# Exploring nanobody mutations against a ribonuclease P protein

The target is the ribonuclease P protein component from Paludibacter.

Target sequence: MSNTGLSFPKKEHLTGEIRVKRLFTEGQSFLAYPLRVVFLPDEPREIPLQALFSVPKRRFKRANKRNLLKRRMREAFRLHKSSLTGVLSQKALTIDVAFTYVANEPIAFSVIERKMIEALNILKEKAV

Starting nanobody, numbered sequentially along the chain: QVQLVESGGGLVQAGGSLRLSCAASGSISTAVKAGWYRQAPGKQRELVAAIYRSGRIKYADSVKGRFTLSRDNAKNTVYLQMNSLKPEDTAVYYCNVVLLLSYWGQGTQVTVSS

The two are predicted to dock like this:
């Protein structure tokens, strides 16, 4: 069976200086520790949910640690995003979202996964 | 916190018209989306019409040509003019406005008799 509903292709990555600036200037935030989430709803586009992931240098000085934590967040998102993308398509909306890791220690994938599920549910409640 | 109050629903014979209004307690000029959904008994809530920040309007196929959505930003109100009503238009109609959060009204009943 194909696993295409669980992929995180480049077109779902939030990029672009203008859109990223709008997200952090106009977006609303909430905490699902260790994830700080900033989101901004928008008119429907071809890709209903676009995300970026950040790990601050001040918390983790080594790039390999930051990349590991980014990969954990992306994997959790990839596994659980489909419910939110489905509802966004049904409701004819898009969301730009940023997930920032705000803990000072590496946290296990299972905890990040549970908090990613929580964050995605909060997004459905607040914006859809 | 924005509150939405719908009005204008009621009972009407097939072929008749109704105008729904949705008054918001705050500004809707920056809303990403404003419009109407409906839900008939035993069915899922479906989009009827939405106007986006860009001014683009989307209608459900079943209402195109009969319903007209409009917005008055000065009055913070969204209108749905419903003409040539059919019994299958019978439903509870809900106003929806999306700013940073999505807000919903309590709903107004529209009943179209044959």
């Amino acid at each position: 069976m194909s696993n295409t509903g669980l992929s995180f292709p480049k077109k779902e990555h939030l990029t672009g200086e203008i859109r990223v600036k709008r997200l952090f200037t106009e977006g609303q935030s909430f905490l699902a520790y260790p994830l700080r989430v900033v989101f901004l709803p928008d008119e429907p586009r071809e890709i209903p949910l676009q995300a970026l992931f950040s790990v601050p240098k001040r918390r983790f000085k080594r790039a390999n640690k930051r990349n590991l934590l980014k990969r954990r967040m992306r994997e959790a998102f990839r596994l659980h995003k489909s419910s939110l993308t489905g509802v966004l398509s049904q409701k004819a909306l898009t969301i730009d979202v940023a997930f920032t890791y705000v803990a000072n220690e590496p946290i296990a994938f299972s905890v990040i996964e549970r908090k990613m599920i929580e964050a995605l549910n909060i997004l459905k409640e607040k914006a859809v | 916190q924005v509150q939405l109050v719908e009005s204008g629903g009621g009972l009407v014979q097939a072929g008749g018209s109704l105008r729904l209004s949705c008054a918001a307690s705050g500004s809707i000029s920056t809303a990403v989306k404003a419009g109407w959904y409906r839900q008939a008994p035993g069915k899922q809530r479906e989009l009827v019409a939405a106007i986006y920040r860009s001014g683009r309007i989307k209608y459900a196929d079943s209402v195109k040509g009969r319903f007209t959505l409009s917005r008055d930003n000065a009055k913070n109100t969204v209108y749905l003019q419903m003409n040539s009503l059919k019994p299958e238009d019978t439903a509870v109609y809900y106003c929806n406005v999306v700013l940073l959060l999505s807000y919903w009204g309590q709903g107004t009943q529209v009943t179209v008799s044959s």

All structures and binding effects here are computed, and only experiments could confirm them.

## Trp32, Glu33 and Glu101

How does the nanobody respond to tryptophan in place of Val32 and glutamate in place of both Lys33 and Leu101?

Result: Predicted affinity decreases sharply, leaving the starting design as the reference. Its CDR1 residues Val32 and Lys33 touch target Pro41 and Leu93, respectively, while CDR3's Leu101 meets target Lys126. The variant has no reliable pose, so bulk and charge cannot be separated as causes.

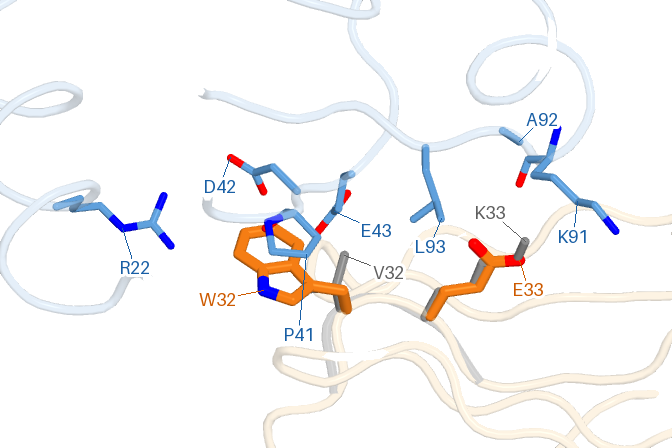
Trp32 and Glu33 overlaid on the reference pose near target Pro41 and Leu93, with old side chains gray, new ones orange and target residues blue. Only one of the repeated predictions is pictured each time, with dashes for its possible hydrogen bonds; the discussion ignores those that don't recur across predictions.

## Ser52, Ser100 and Gln101

What about serine in place of both Tyr52 and Leu100, with glutamine in place of Leu101?

Result: Predicted affinity holds steady, and the reference stays. In CDR2, Ser52 still touches target Glu43 but loses tyrosine's contact with Pro44 and hydrogen bond to the Ala92 backbone. In CDR3, Ser100 hydrogen-bonds to target Gln28 and Gln101 meets target Phe39, perhaps compensating.

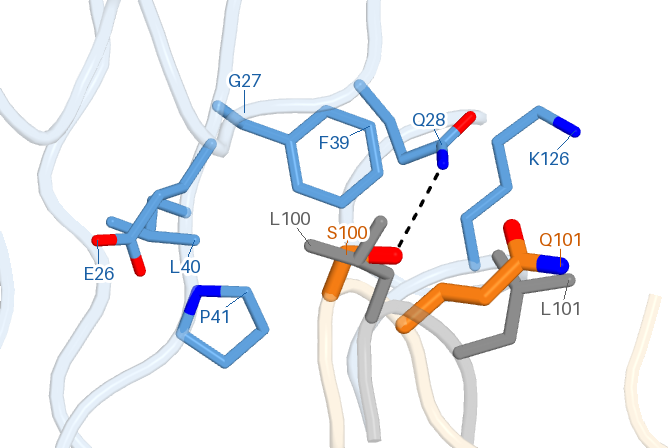
Ser100 and Gln101 near target Gln28 and Phe39.

## Met54 and Leu102

What happens with methionine in place of Ser54 and leucine in place of Ser102?

Result: The pair is computed to be strongly unfavorable, with no dependable pose. In the reference, CDR2's Ser54 hydrogen-bonds to target Glu43 and CDR3's Ser102 to the backbone of target Lys126 and Val128. Greasy replacements cannot supply side-chain hydrogen bonds, which may explain the loss.

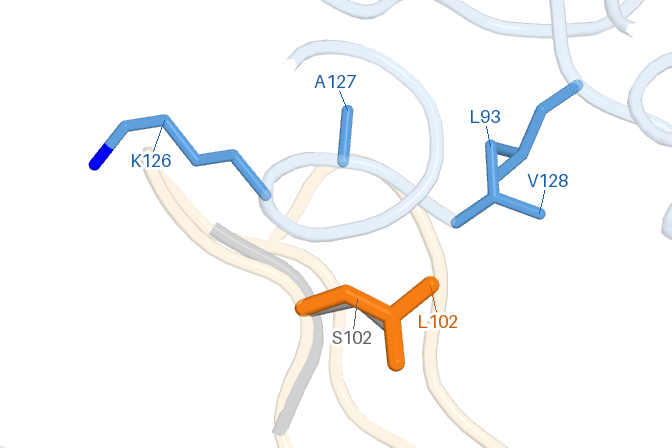
Leu102 overlaid on the reference pose beside target Lys126, Ala127 and Val128.

## Pro56, Leu98 and Arg100

How does a variant fare with proline in place of Arg56, leucine in place of Val98 and arginine in place of Leu100?

Result: Predicted affinity decreases, and the pose is uncertain. In the reference, Val98 rests against target Pro41 and Leu93, while Arg56 and Leu100 only graze the target. Proline might distort CDR2, or arginine might suit the surface around target Phe39 poorly.

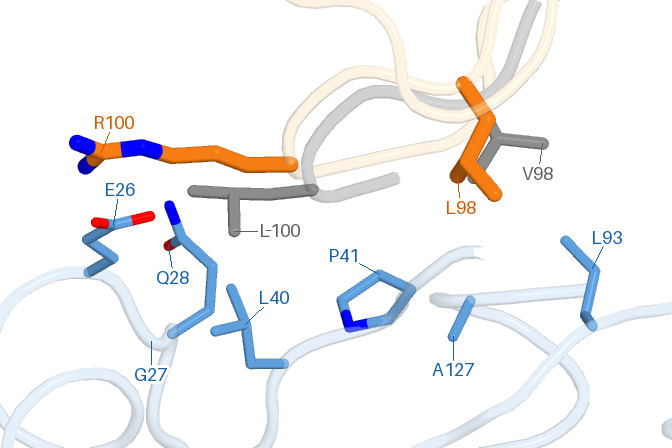
Arg100 and Leu98 near target Gln28, Pro41 and Leu93.

## Arg54, Asp101 and Asn102

What follows from arginine in place of Ser54, aspartate in place of Leu101 and asparagine in place of Ser102?

Result: Predicted affinity drops steeply. The new charges look complementary to target Glu43 and Lys126, yet no credible pose emerges. Both hydrogen-bonding serines are gone again, suggesting that their compact fit may matter more than charge matching.

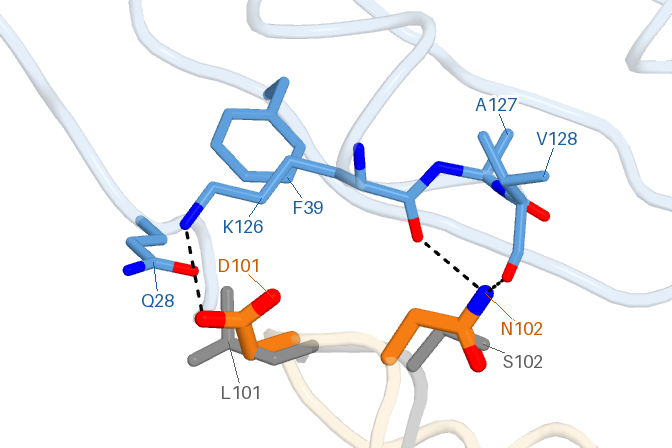
Asn102 and Asp101 near target Lys126 and Val128.

## Lys52, Ile56 and Asp102

What comes of lysine in place of Tyr52, isoleucine in place of Arg56 and aspartate in place of Ser102?

Result: These mutations are computed to be highly unfavorable, and docking is unresolved. They remove the ring lying against target Pro44 and the serine beside target Val128, so both CDR2 and CDR3 may lose their footing.

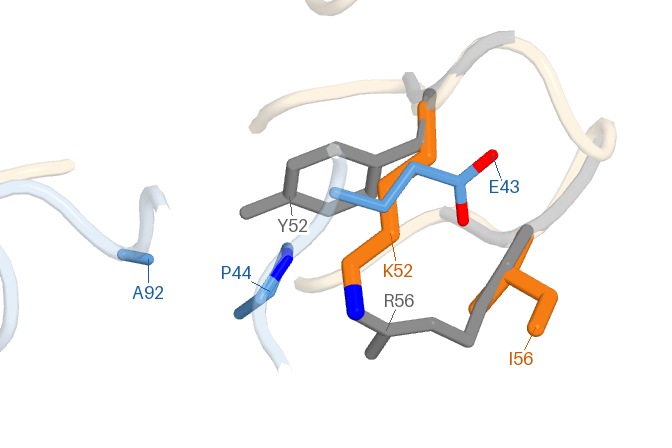
Lys52 and Ile56 overlaid on the reference pose near target Glu43, Pro44 and Ala92.

## Asn52, Val99 and Lys102

And asparagine in place of Tyr52, valine in place of Leu99 and lysine in place of Ser102?

Result: Predicted affinity falls heavily, without a trustworthy pose. CDR3's Leu99 only brushes target Pro41 in the reference, making the well-connected positions 52 and 102 likelier causes.

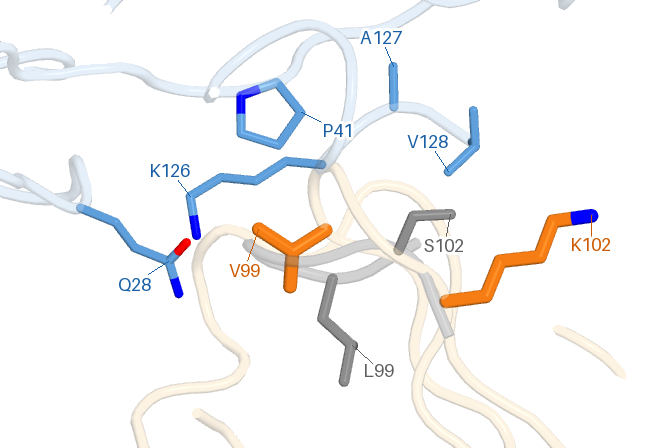
Lys102 and Val99 near target Pro41, Lys126 and Val128.

## Lys56 and Ser101

What is the effect of lysine in place of Arg56 and serine in place of Leu101?

Result: Predicted affinity increases, and this variant becomes the reference. Ser101 hydrogen-bonds to target Lys126, where leucine merely rested against it, and a hydroxyl plausibly suits that charged neighbor better. Lys56 makes no lasting contact, though its contribution cannot be excluded. The gain comes despite a few lost contacts, including Tyr52's bond to target Ala92.

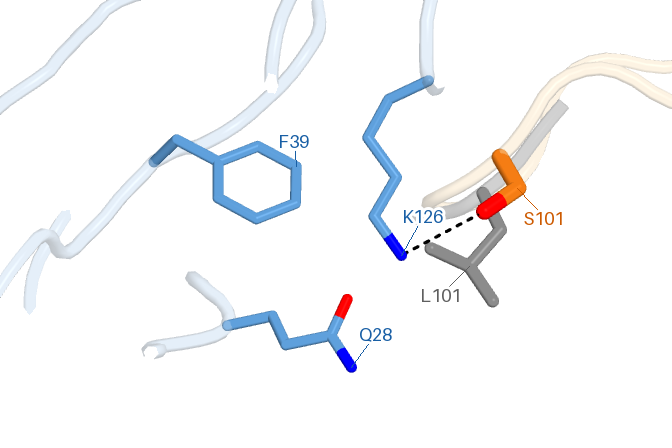
Ser101 near target Gln28, Phe39 and Lys126.

## Leu33

What does leucine in place of Lys33 do alone?

Result: The mutation is computed to be strongly favorable and is carried forward. Leucine keeps the contact with target Leu93 but gives up a hydrogen bond to the target's Lys91 backbone. Framework Tyr37 now bonds to that backbone, and Tyr52 regains target Ala92, although Arg53 loses a salt bridge to target Asp42. Removing a positive charge beside a target lysine and leucine may let the surfaces settle together.

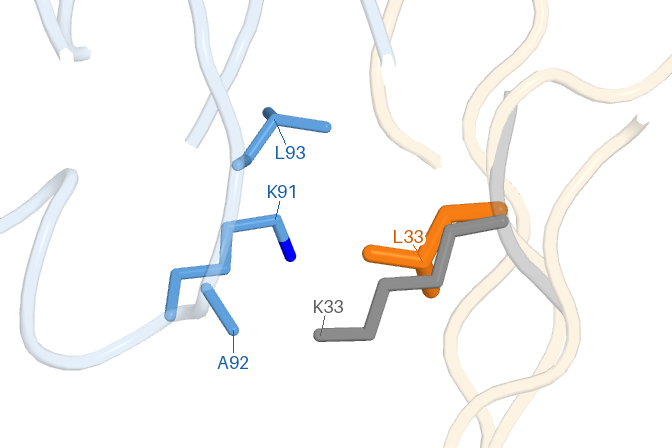
Leu33 beside target Lys91, Ala92 and Leu93.

## Phe32, Leu98 and Phe100

What changes with phenylalanine in place of both Val32 and Leu100, plus leucine in place of Val98?

Result: Predicted affinity increases, and all three enter the reference. Phe32 covers target Leu40 and Pro41, where valine met Pro41 and Asp42. Leu98 reaches beyond target Pro41 to Leu93 and Ala127, and Phe100 extends from target Gly27 and Gln28 across Phe39, Leu40 and Pro41.

Larger hydrophobic side chains probably cover this patch more fully, though none can be credited alone. Elsewhere, Arg53 gains a salt bridge to target Glu26 and Ser102 a hydrogen bond to target Lys91, while Leu33 slips away from target Leu93.

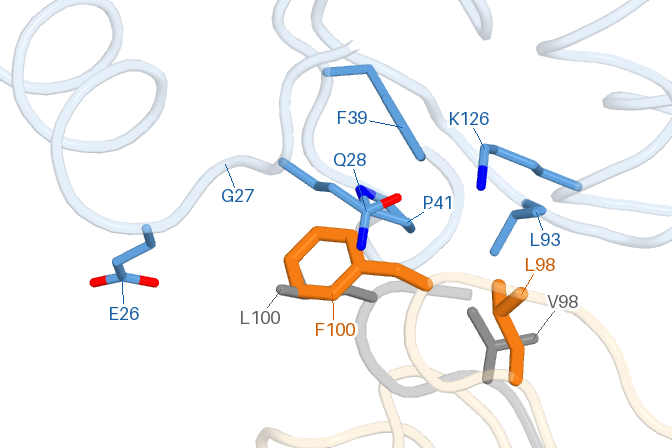
Phe100 and Leu98 near target Gln28, Phe39, Pro41 and Leu93.

## Lys53

Does lysine in place of Arg53, in CDR2, make a difference?

Result: Predicted affinity is essentially unchanged, so arginine stays. Lysine forms no stable replacement for the salt bridge to target Glu26, suggesting that this pairing contributes little.

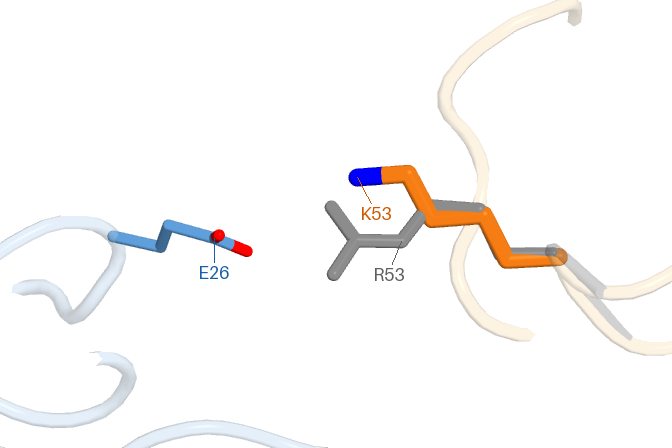
Lys53 near target Glu26.

## Ile32, Asn52 and Val98

What about isoleucine in place of Phe32, asparagine in place of Tyr52 and valine in place of Leu98?

Result: A large decrease in predicted affinity follows, with no settled pose. All three side chains shrink, probably thinning the packing over target Pro41, Pro44 and Leu93.

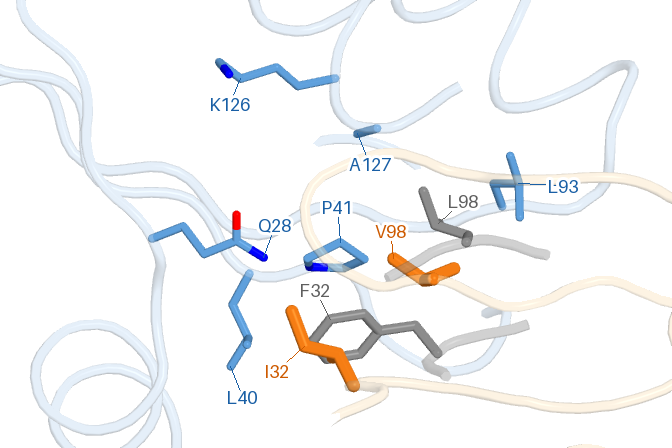
Ile32 and Val98 near target Leu40, Pro41 and Leu93.

## Gln52

How does glutamine in place of Tyr52 fare by itself?

Result: It is computed to be very unfavorable. Gln52 touches target Pro44 but loses Glu43 and the Ala92 backbone bond. Framework Tyr37 and Arg45 also lose hydrogen bonds, to target Lys91 and Gln90 respectively. Tyrosine therefore seems to brace the wider interface, although serine was tolerated here amid different CDR3 residues.

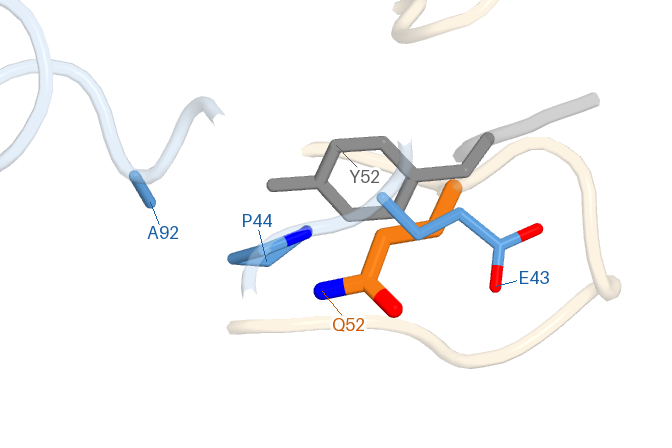
Gln52 near target Glu43, Pro44 and Ala92.

## Glu33, Arg52 and Asn100

What happens with glutamate in place of Leu33, arginine in place of Tyr52 and asparagine in place of Phe100?

Result: Predicted affinity decreases greatly, and no convincing pose remains. Leu33 has little direct contact to lose, but removing both rings probably sacrifices packing on target Pro44 and the Phe39 to Pro41 strand.

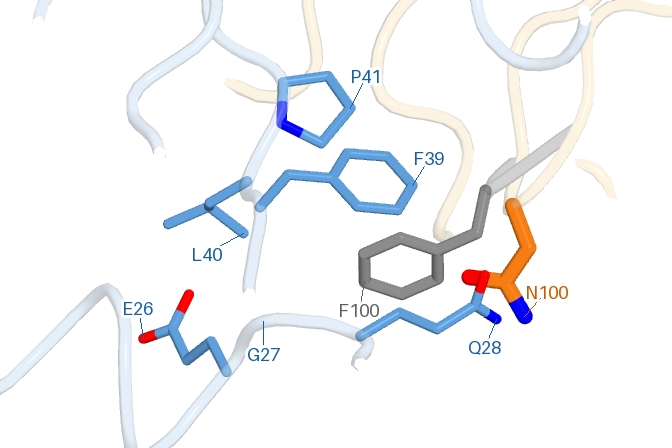
Asn100 overlaid on the reference pose near target Gln28, Phe39 and Pro41.

## Lys53, Asn98 and Arg101

What results from lysine in place of Arg53, asparagine in place of Leu98 and arginine in place of Ser101?

Result: Predicted affinity barely moves, and the reference stands. Lys53 only skims target Glu26. Asn98 trades hydrophobic packing for a hydrogen bond to the backbone of target Lys126, a residue Arg101 also leans on. Added contacts, including framework Trp104 against target Lys91, may offset the lost packing.

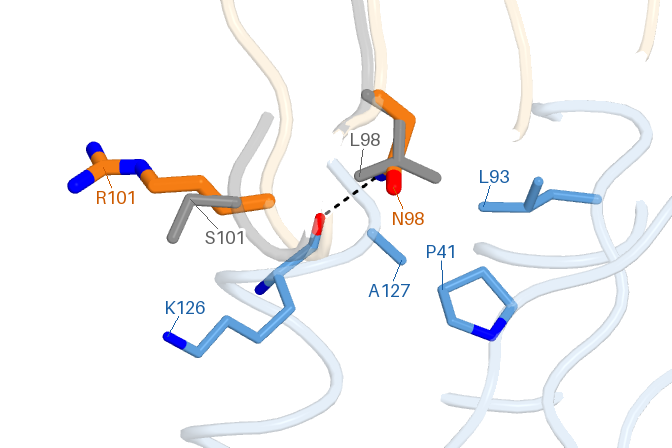
Asn98 and Arg101 near target Leu93, Lys126 and Ala127.

## Asn54 and Tyr96

What about asparagine in place of Ser54 and, at the base of CDR3, tyrosine in place of Asn96?

Result: The pair is computed to be unfavorable. Both positions keep their hydrogen bonds, to target Glu43 and Lys91 respectively, and Tyr96 adds one to the target's Ala127 backbone. Ser102 exchanges its bonds to target Lys91 and Val128 for others nearby. These contacts do not clearly explain the decrease.

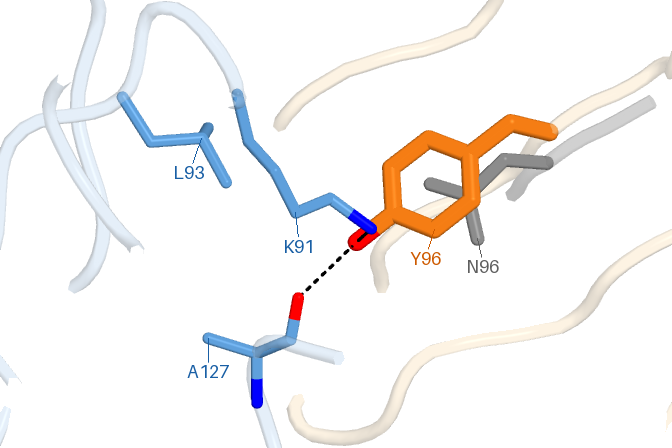
Tyr96 near target Lys91, Leu93 and Ala127.

## Arg52

What does arginine in place of Tyr52 do on its own?

Result: Predicted affinity decreases markedly. The nanobody adopts a different pose, with Arg52 forming salt bridges to target Glu26 and Asp42 while pressing against the like-charged target Arg22. These apparently cannot replace tyrosine's fit against target Pro44 and Ala92.

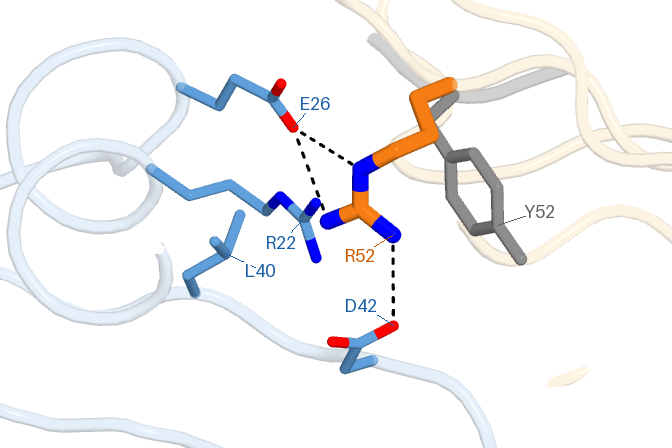
Arg52 near target Arg22, Glu26 and Asp42, with the reference nanobody overlaid on the new pose.

## What the predictions favor

The best design carries Phe32, Leu33, Lys56, Leu98, Phe100 and Ser101. It has a confidently modelled interface and much higher predicted affinity than the start.

Final sequence: QVQLVESGGGLVQAGGSLRLSCAASGSISTAFLAGWYRQAPGKQRELVAAIYRSGKIKYADSVKGRFTLSRDNAKNTVYLQMNSLKPEDTAVYYCNVLLFSSYWGQGTQVTVSS

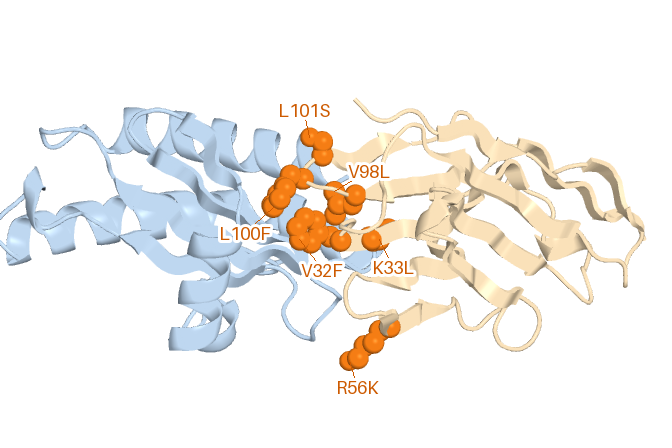
The final complex, with the target pale blue, the nanobody pale orange and mutated side chains as orange spheres.

The predictions favor broad hydrophobic coverage around target Phe39, Leu40, Pro41 and Leu93, supplied jointly by Phe32, Leu98 and Phe100. Leucine is preferred to lysine at nanobody position 33, the clearest single gain. Position 52 favors tyrosine, which lies against target Glu43 and Pro44 while hydrogen-bonding to the Ala92 backbone.

Compact polar side chains suit the surrounding sites: Ser54 for target Glu43, Asn96 for target Lys91, and Ser102 for target Lys91 and the chain's end. Framework Tyr37, Arg45 and Trp104 add hydrogen bonds. Positions 53 and 101 appear more forgiving.

The predictions argue against glutamine or arginine at position 52, and against relying on charge matching alone. Replacing Ser54 or Ser102 also looks risky: every such variant loses predicted affinity, though always alongside other mutations.